# Replacements in an antibody Fv against chloroplast ribosomal protein L18

The target was the chloroplastic 50S ribosomal protein L18 from Petrosaviidae.

Target sequence: MNKVPPPWFPSPAKRYVLRLFISLKYVTANVVDRKSGHIVVTASSVEKSLKEGLECGRACNAKAAAAVGEVLAMRLKVDGLAREAIHADATKEVAKKGFKNSAKVWAILNALRSQGINLILNDDKFGPW

Starting Fv, with VH and VL each numbered sequentially: VH: EVQLVESGGGLVQPGGSLRLSCAASGFTFDNFLMNWVRQAPGKGLEWVGQINRQPDGGTTHYAESVKGRFTISRDDSKNSLYLQMNSLKTEDTAVYYCARNIFPWSGFDYWGQGTTVTVSS VL: DIVMTQTPLSLSVTPGQPASISCKSSQSLLLSIGITALNWVLQKPGQSPQRLIYEVSNRDSGVPDRFSGSGSGTDFTLKISRVEAEDVGVYYCMQALNGYTFGQGTKLEIK

Structure prediction before any mutation:
Amino acid sequence: MNKVPPPWFPSPAKRYVLRLFISLKYVTANVVDRKSGHIVVTASSVEKSLKEGLECGRACNAKAAAAVGEVLAMRLKVDGLAREAIHADATKEVAKKGFKNSAKVWAILNALRSQGINLILNDDKFGPW
Amino acid sequence: EVQLVESGGGLVQPGGSLRLSCAASGFTFDNFLMNWVRQAPGKGLEWVGQINRQPDGGTTHYAESVKGRFTISRDDSKNSLYLQMNSLKTEDTAVYYCARNIFPWSGFDYWGQGTTVTVSS
Amino acid sequence: DIVMTQTPLSLSVTPGQPASISCKSSQSLLLSIGITALNWVLQKPGQSPQRLIYEVSNRDSGVPDRFSGSGSGTDFTLKISRVEAEDVGVYYCMQALNGYTFGQGTKLEIK
């Protein structure tokens, strides 16, 4: 659908970008390659293998979000993208989903970085430090 | 398994210098902020300073009590954190811990065993 | 500068009884990103500190469920539903909003 730039076209400064889709019922995390315009890695709480291991109540919770992040990290490693910079705008993602869902956003981001993914946050600064 | 091992502690006179090291293993060192935290004998915990990840600019921050005297550095190729302590004072006497956190607002999820610095005449 | 105040500073508890530790900050610890940057740290006798609870109420791996954290804004509580002998040590709250500041510590002893 979207036009893919030619392969010789210079890569964008932020080539790989994390996009999150969070609702009461599910969490999906996608890594988009902005050079190709395609989702290159995805993980979702609705996948059968993940669903079986999750103990969500009525709603998908932070524990389920952490599991999605861990699976995404594993898939990034398998696809050879573990050392690639994966950019996320954490403030924008939290604002998009409301503060009630912030725990899920941060559970995913924590899982990615803890599992060795080179996660780049382009927000949050320590105060006057 | 995550390991943080401090070394380089010892006895030093006031006005002297000492360099501490922290060797890390069992995790992706490059992805963590690294900290020094100290504990004077019989006292509570005091954060000394932090160094950010290199992709986030490698910036350092210090407690007011040590600014200008202490310098934190890291060598990601060696999975090592360092603390250069200059112009040491008797109140710097403490056990020095190396500690990591994943984000600036996170607590320290792993601590080393500590190395003892004694500043005494 | 954020001041962290713990009460009590010392606590002597009969085994099997509950314990409660209060921590108050001089300003709200709620970040604009929706996280409250309050942690609890335990230092057992002769050991290095260890994180017990992060972001107010999340237990670290291996922490028994008799430990619970609660609170919001400036007022936080750590509870132990049934104190055991292994729980002895010094408990610190810590803010991570702007730099890092520990409370004075609360020494828990068995009666």

All structures and binding effects were computed rather than measured, and may be mistaken.

## VH N31F + VL I35Y

VH Asn31 in CDR-H1 hydrogen-bonded to the backbone of target Arg113 and Ile117, while VL Ile35 in CDR-L1 rested against target Trp106. Making both aromatic was predicted to be very damaging, so the starting design remained the current lead. The mutant could not be placed reliably on the target. Either ring may have been too bulky, but their effects could not be separated.

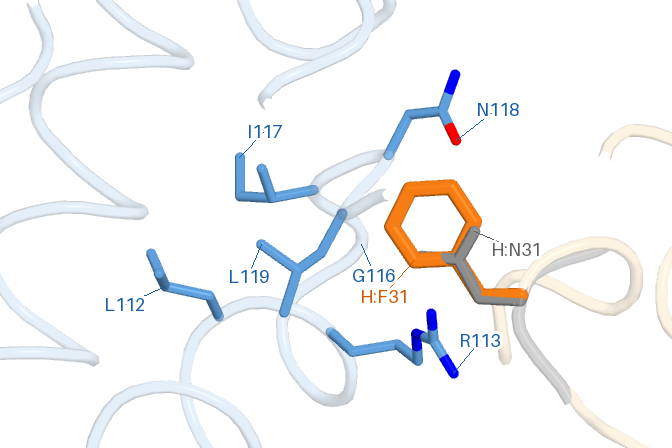
VH N31F overlaid on the earlier pose, with the old side chain gray, the new one orange, and target residues including Arg113, Gly116 and Ile117 blue. The close-ups each come from a single predicted structure, whose polar contacts are dashed; the text counts only contacts that most of the models share.

## VH I102T

VH Ile102 in CDR-H3 lay against target Arg113 and hydrogen-bonded to it through its own backbone. The calculation favored threonine, and this mutant became the current lead. Thr102 kept both interactions and added a hydrogen bond to target Asn110, while VH Phe32 gained contact with target Ser114. Threonine is branched like isoleucine but carries a hydroxyl, which probably suited this polar stretch of helix.

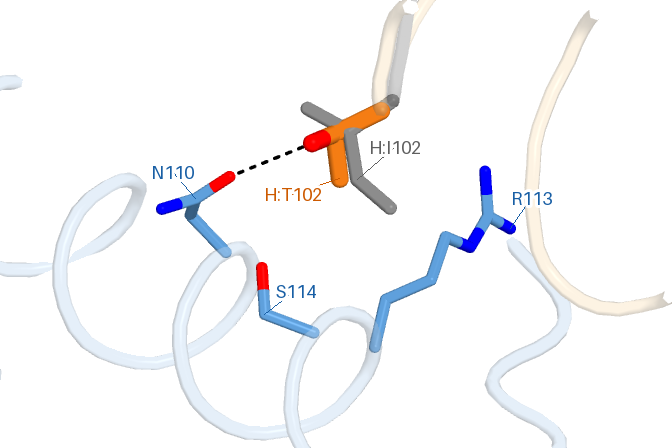
VH I102T beside target Asn110, Arg113 and Ser114.

## VH N31M

In the current lead, VH Asn31 still bonded to the target backbone and also touched target Gly116. Methionine was a predicted gain and was carried forward. It gave up those hydrogen bonds and lay along target Gly116 and Asn118. VH Phe32 took over from VH Thr28 against Gly116, and VH Thr102 reached target Ser114. Flexible nonpolar packing on this loop apparently outweighed the lost bonds.

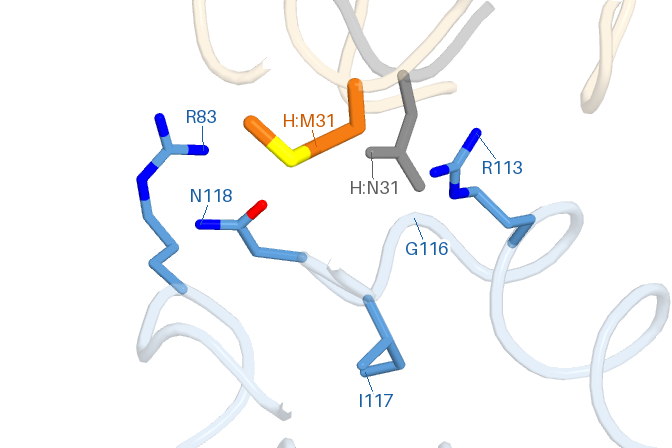
VH N31M with target Arg113, Gly116, Ile117 and Asn118.

## VH M31G

This replacement removed the side chain of VH Met31, which covered target Gly116 and Asn118. It was expected to hurt badly and was not kept. Glycine only grazed target Arg113, VH Phe32 lost Gly116, and VH Arg53 lost its hydrogen bond to Asn118. Methionine may therefore have supported its neighbors, and glycine may also have loosened CDR-H1.

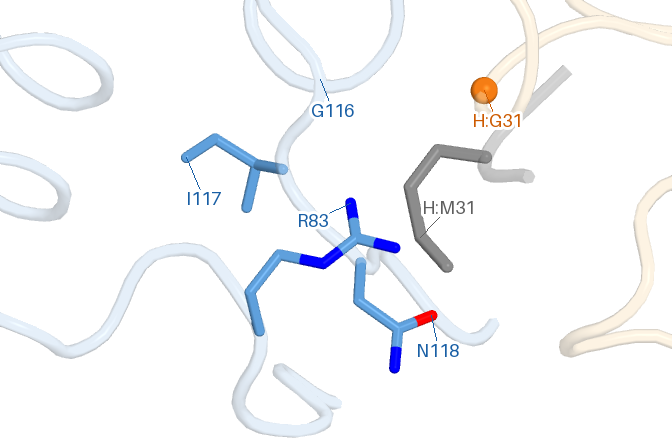
VH M31G near target Gly116, Ile117 and Asn118.

## VH Q50F

VH Gln50 in CDR-H2 formed a hydrogen bond with target Trp129. Phenylalanine was disfavored by the calculation, so glutamine stayed. The new ring touched Trp129, but the hydrogen bond vanished, as did the contact between framework VH Trp47 and Trp129. The added packing seemingly did not repay what it displaced.

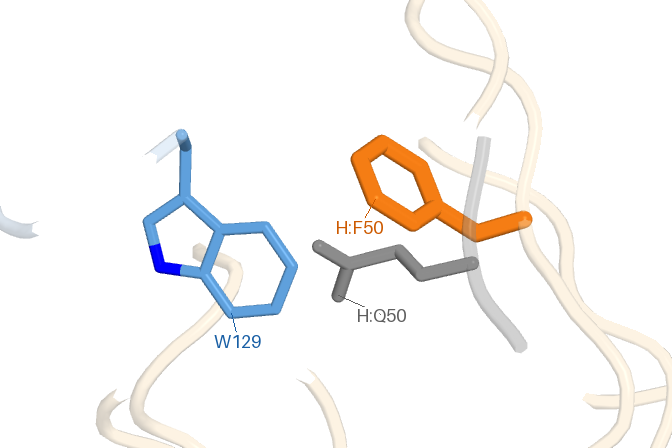
VH Q50F next to target Trp129.

## VH F32S + VL S32E

VH Phe32 in CDR-H1 spanned target Arg113, Ser114 and Gly116, whereas VL Ser32 in CDR-L1 had no lasting target contact. The pair was a large predicted loss and was dropped. No dependable binding geometry emerged. Removing the ring from the end of the target helix was a plausible cause, although the new negative charge could have contributed.

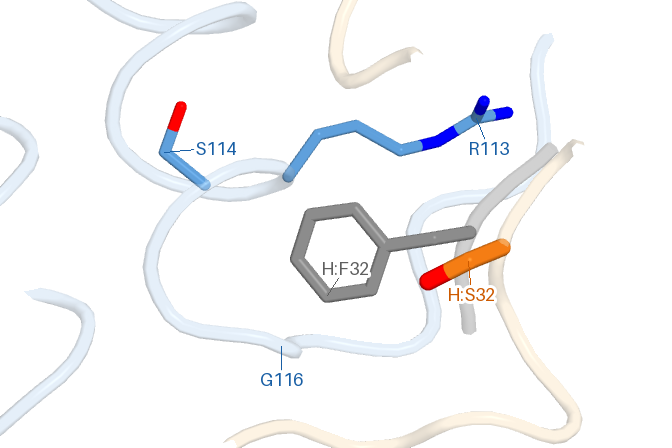
VH F32S overlaid on the earlier pose, with target Arg113, Ser114 and Gly116.

## VL E55G

VL Glu55 in CDR-L2 made no consistent contact with the target. Its replacement by glycine was predicted to be advantageous and joined the current lead. Gly55 had no steady partner either, although VL Tyr100 in CDR-L3 gained contact with target Pro128. The local contacts did not explain the gain, which may have come indirectly from altered charge or loop flexibility.

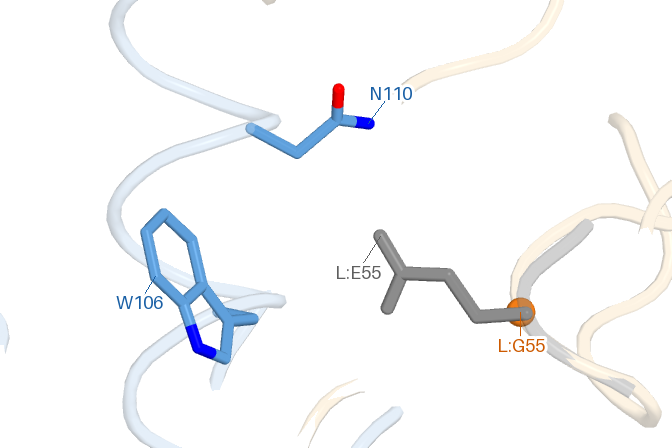
VL E55G with target Trp106 and Asn110.

## VH T102R

VH Thr102 hydrogen-bonded to target Asn110 and Arg113 and touched Ser114. Arginine here was predicted to destabilize the complex severely, and threonine was retained. The mutant had no convincing placement on the target. A long, positive side chain probably fitted poorly against the helix, especially beside the positive Arg113.

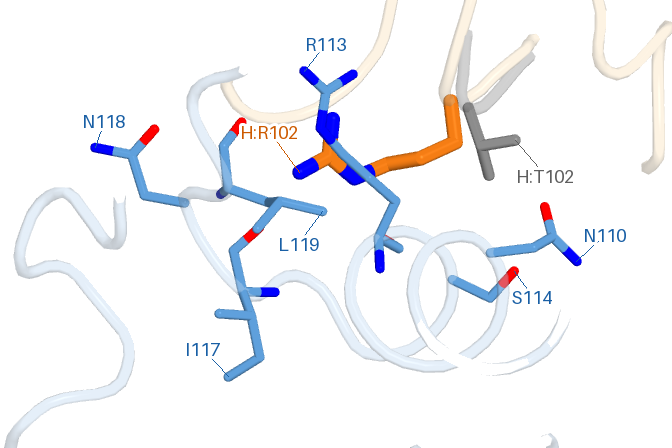
VH T102R overlaid on the earlier pose, with target Asn110, Arg113 and Ser114.

## VH D56S + VH W105Y

VH Asp56 in CDR-H2 formed a salt bridge with target Arg113, and VH Trp105 in CDR-H3 contacted target Trp106, Leu121 and Gly127. The calculation strongly disfavored the double replacement, leaving the current lead unchanged. The Fv docked differently, with Ser56 bonding to the backbone of target Leu121 and Tyr105 meeting target Thr91. Losing the salt bridge may have removed an anchor, but neither replacement was tested alone.

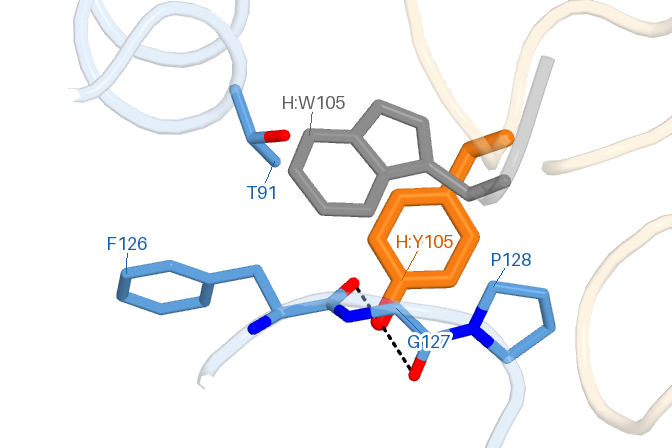
VH W105Y with the old binder overlaid on the new pose, near target Thr91, Phe126, Gly127 and Pro128.

## VH W105S + VL Y54M

VH Trp105 lay among target Trp106, Leu121 and Gly127, while framework VL Tyr54 only brushed target Asn110. Together these replacements were expected to help, and both entered the current lead. Ser105 hydrogen-bonded to the backbone of target Phe126 through both its hydroxyl and its own backbone. Met54 settled against Asn110, and VL Ile35 gained contact with target Ser102.

A small polar residue may have matched the backbone of the target's tail, while flexible methionine may have fitted the helix more closely. The credit could not be assigned to either alone.

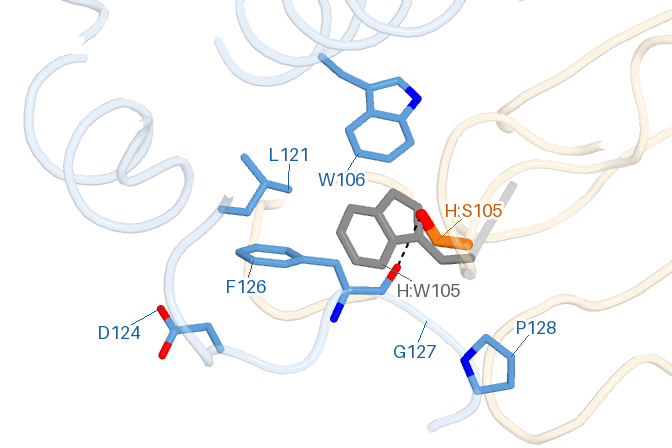
VH W105S among target Trp106, Leu121, Phe126 and Gly127.

## VH F32Y

This replacement added a hydroxyl to VH Phe32, whose ring covered target Arg113, Ser114 and Gly116. The result was a large predicted loss, and phenylalanine stayed. Tyr32 instead touched and hydrogen-bonded to target Trp106, while VH Phe103 lost target Leu119 and VL Met54 lost target Asn110. The original site perhaps accommodated the hydroxyl poorly, shifting the interface.

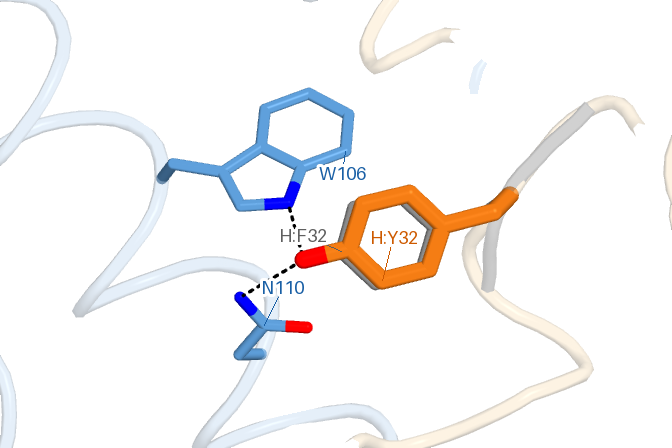
VH F32Y with the old binder overlaid on the new pose, beside target Trp106 and Asn110.

## VH F32Y + VL A96S

The same replacement of VH Phe32 was paired with one at VL Ala96 in CDR-L3, which lightly touched target Gly127 and Pro128. This mutant was predicted to be highly damaging and was set aside. Tyr32 bonded to the backbone of target Ser114 without the former ring packing, and Ser96 had no steady partner. VH Gln50, VH Pro104 and VL Met54 lost their interactions with target Trp129, Pro128 and Asn110, respectively. Since tyrosine alone had also fared badly, it was the likelier cause.

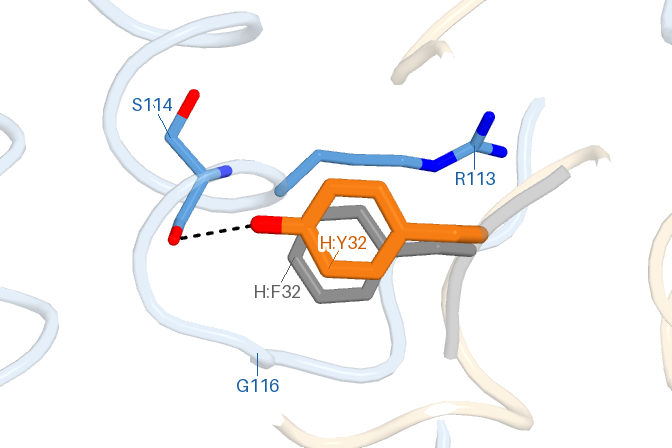
VH F32Y with target Arg113, Ser114 and Gly116.

## VL L31I

VL Leu31 in CDR-L1 leaned on target Phe126. Isoleucine was predicted to be tolerated, with no clear change, so the current lead stood. Ile31 merely skimmed target Lys125, while VH Pro104 gained contact with target Trp129. The changes may have offset each other, or the leucine contact may have mattered little.

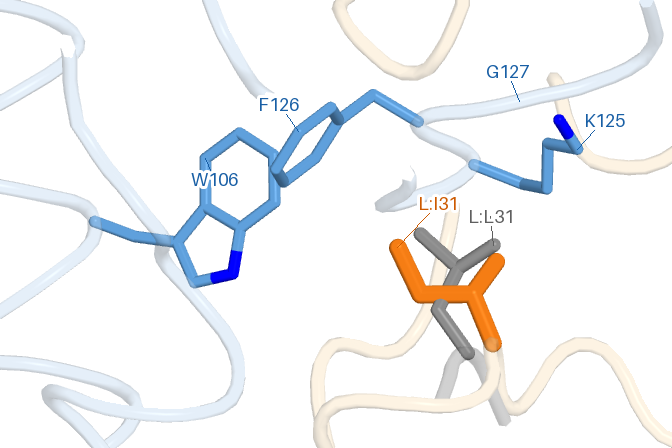
VL L31I near target Trp106, Lys125 and Phe126.

## VH T102Q

VH Thr102, hydrogen-bonded to target Asn110 and Arg113, was exchanged for glutamine. The replacement was expected to hurt greatly and was not adopted. The Fv took up another orientation, with Gln102 against target Trp106. Alongside the isoleucine and arginine results, this suggested that the position needed compactness as well as polarity.

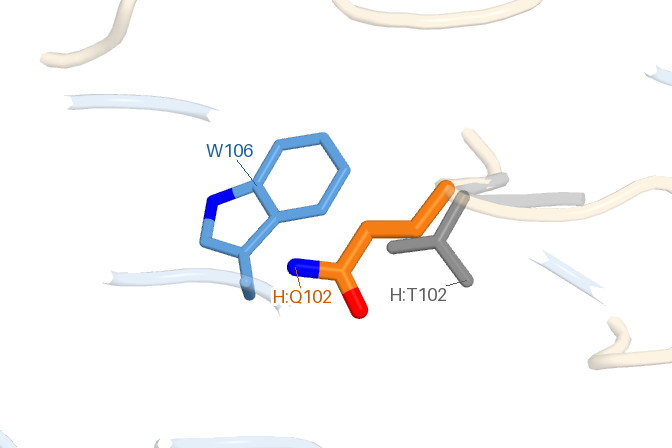
VH T102Q with the old binder overlaid on the new pose, beside target Trp106.

## The final design and what the predictions favored

The best design carried VH N31M + I102T + W105S and VL Y54M + E55G, a large predicted gain over the start, and its interface was modelled with confidence.

Final sequence: VH: EVQLVESGGGLVQPGGSLRLSCAASGFTFDMFLMNWVRQAPGKGLEWVGQINRQPDGGTTHYAESVKGRFTISRDDSKNSLYLQMNSLKTEDTAVYYCARNTFPSSGFDYWGQGTTVTVSS VL: DIVMTQTPLSLSVTPGQPASISCKSSQSLLLSIGITALNWVLQKPGQSPQRLIMGVSNRDSGVPDRFSGSGSGTDFTLKISRVEAEDVGVYYCMQALNGYTFGQGTKLEIK

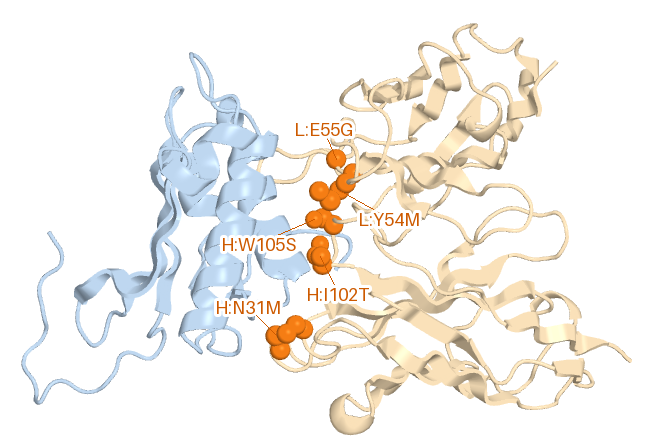
The whole final complex, with the target pale blue, the binder pale orange, and side chains that differ from the start as orange spheres.

The modelled interface centered on the target helix from Trp106 to Ser114. There the predictions favored a compact hydroxyl-bearing residue at VH 102 and phenylalanine at VH 32, with flexible, nonpolar methionine at VH 31 on the adjoining target loop. VH Phe103, which was never varied, lay across the helix and target Leu119 and Leu121. Acidic VH Asp56 paired with target Arg113, and aliphatic VL Ile33 and Ile35 covered target Trp106.

Along the target's tail, the predictions favored hydrogen-bonding partners: VH Gln50 for Trp129, and VH Ser105 for the Phe126 backbone, the latter tested only together with VL Met54. They also preferred glycine to glutamate at VL 55, for no clear structural reason.

The calculation disfavored long side chains at VH 102, glycine at VH 31, tyrosine at VH 32 and phenylalanine at VH 50. Enlarging VL Ile35 or removing the charge at VH 56 also looked risky, though that evidence came only from double mutants.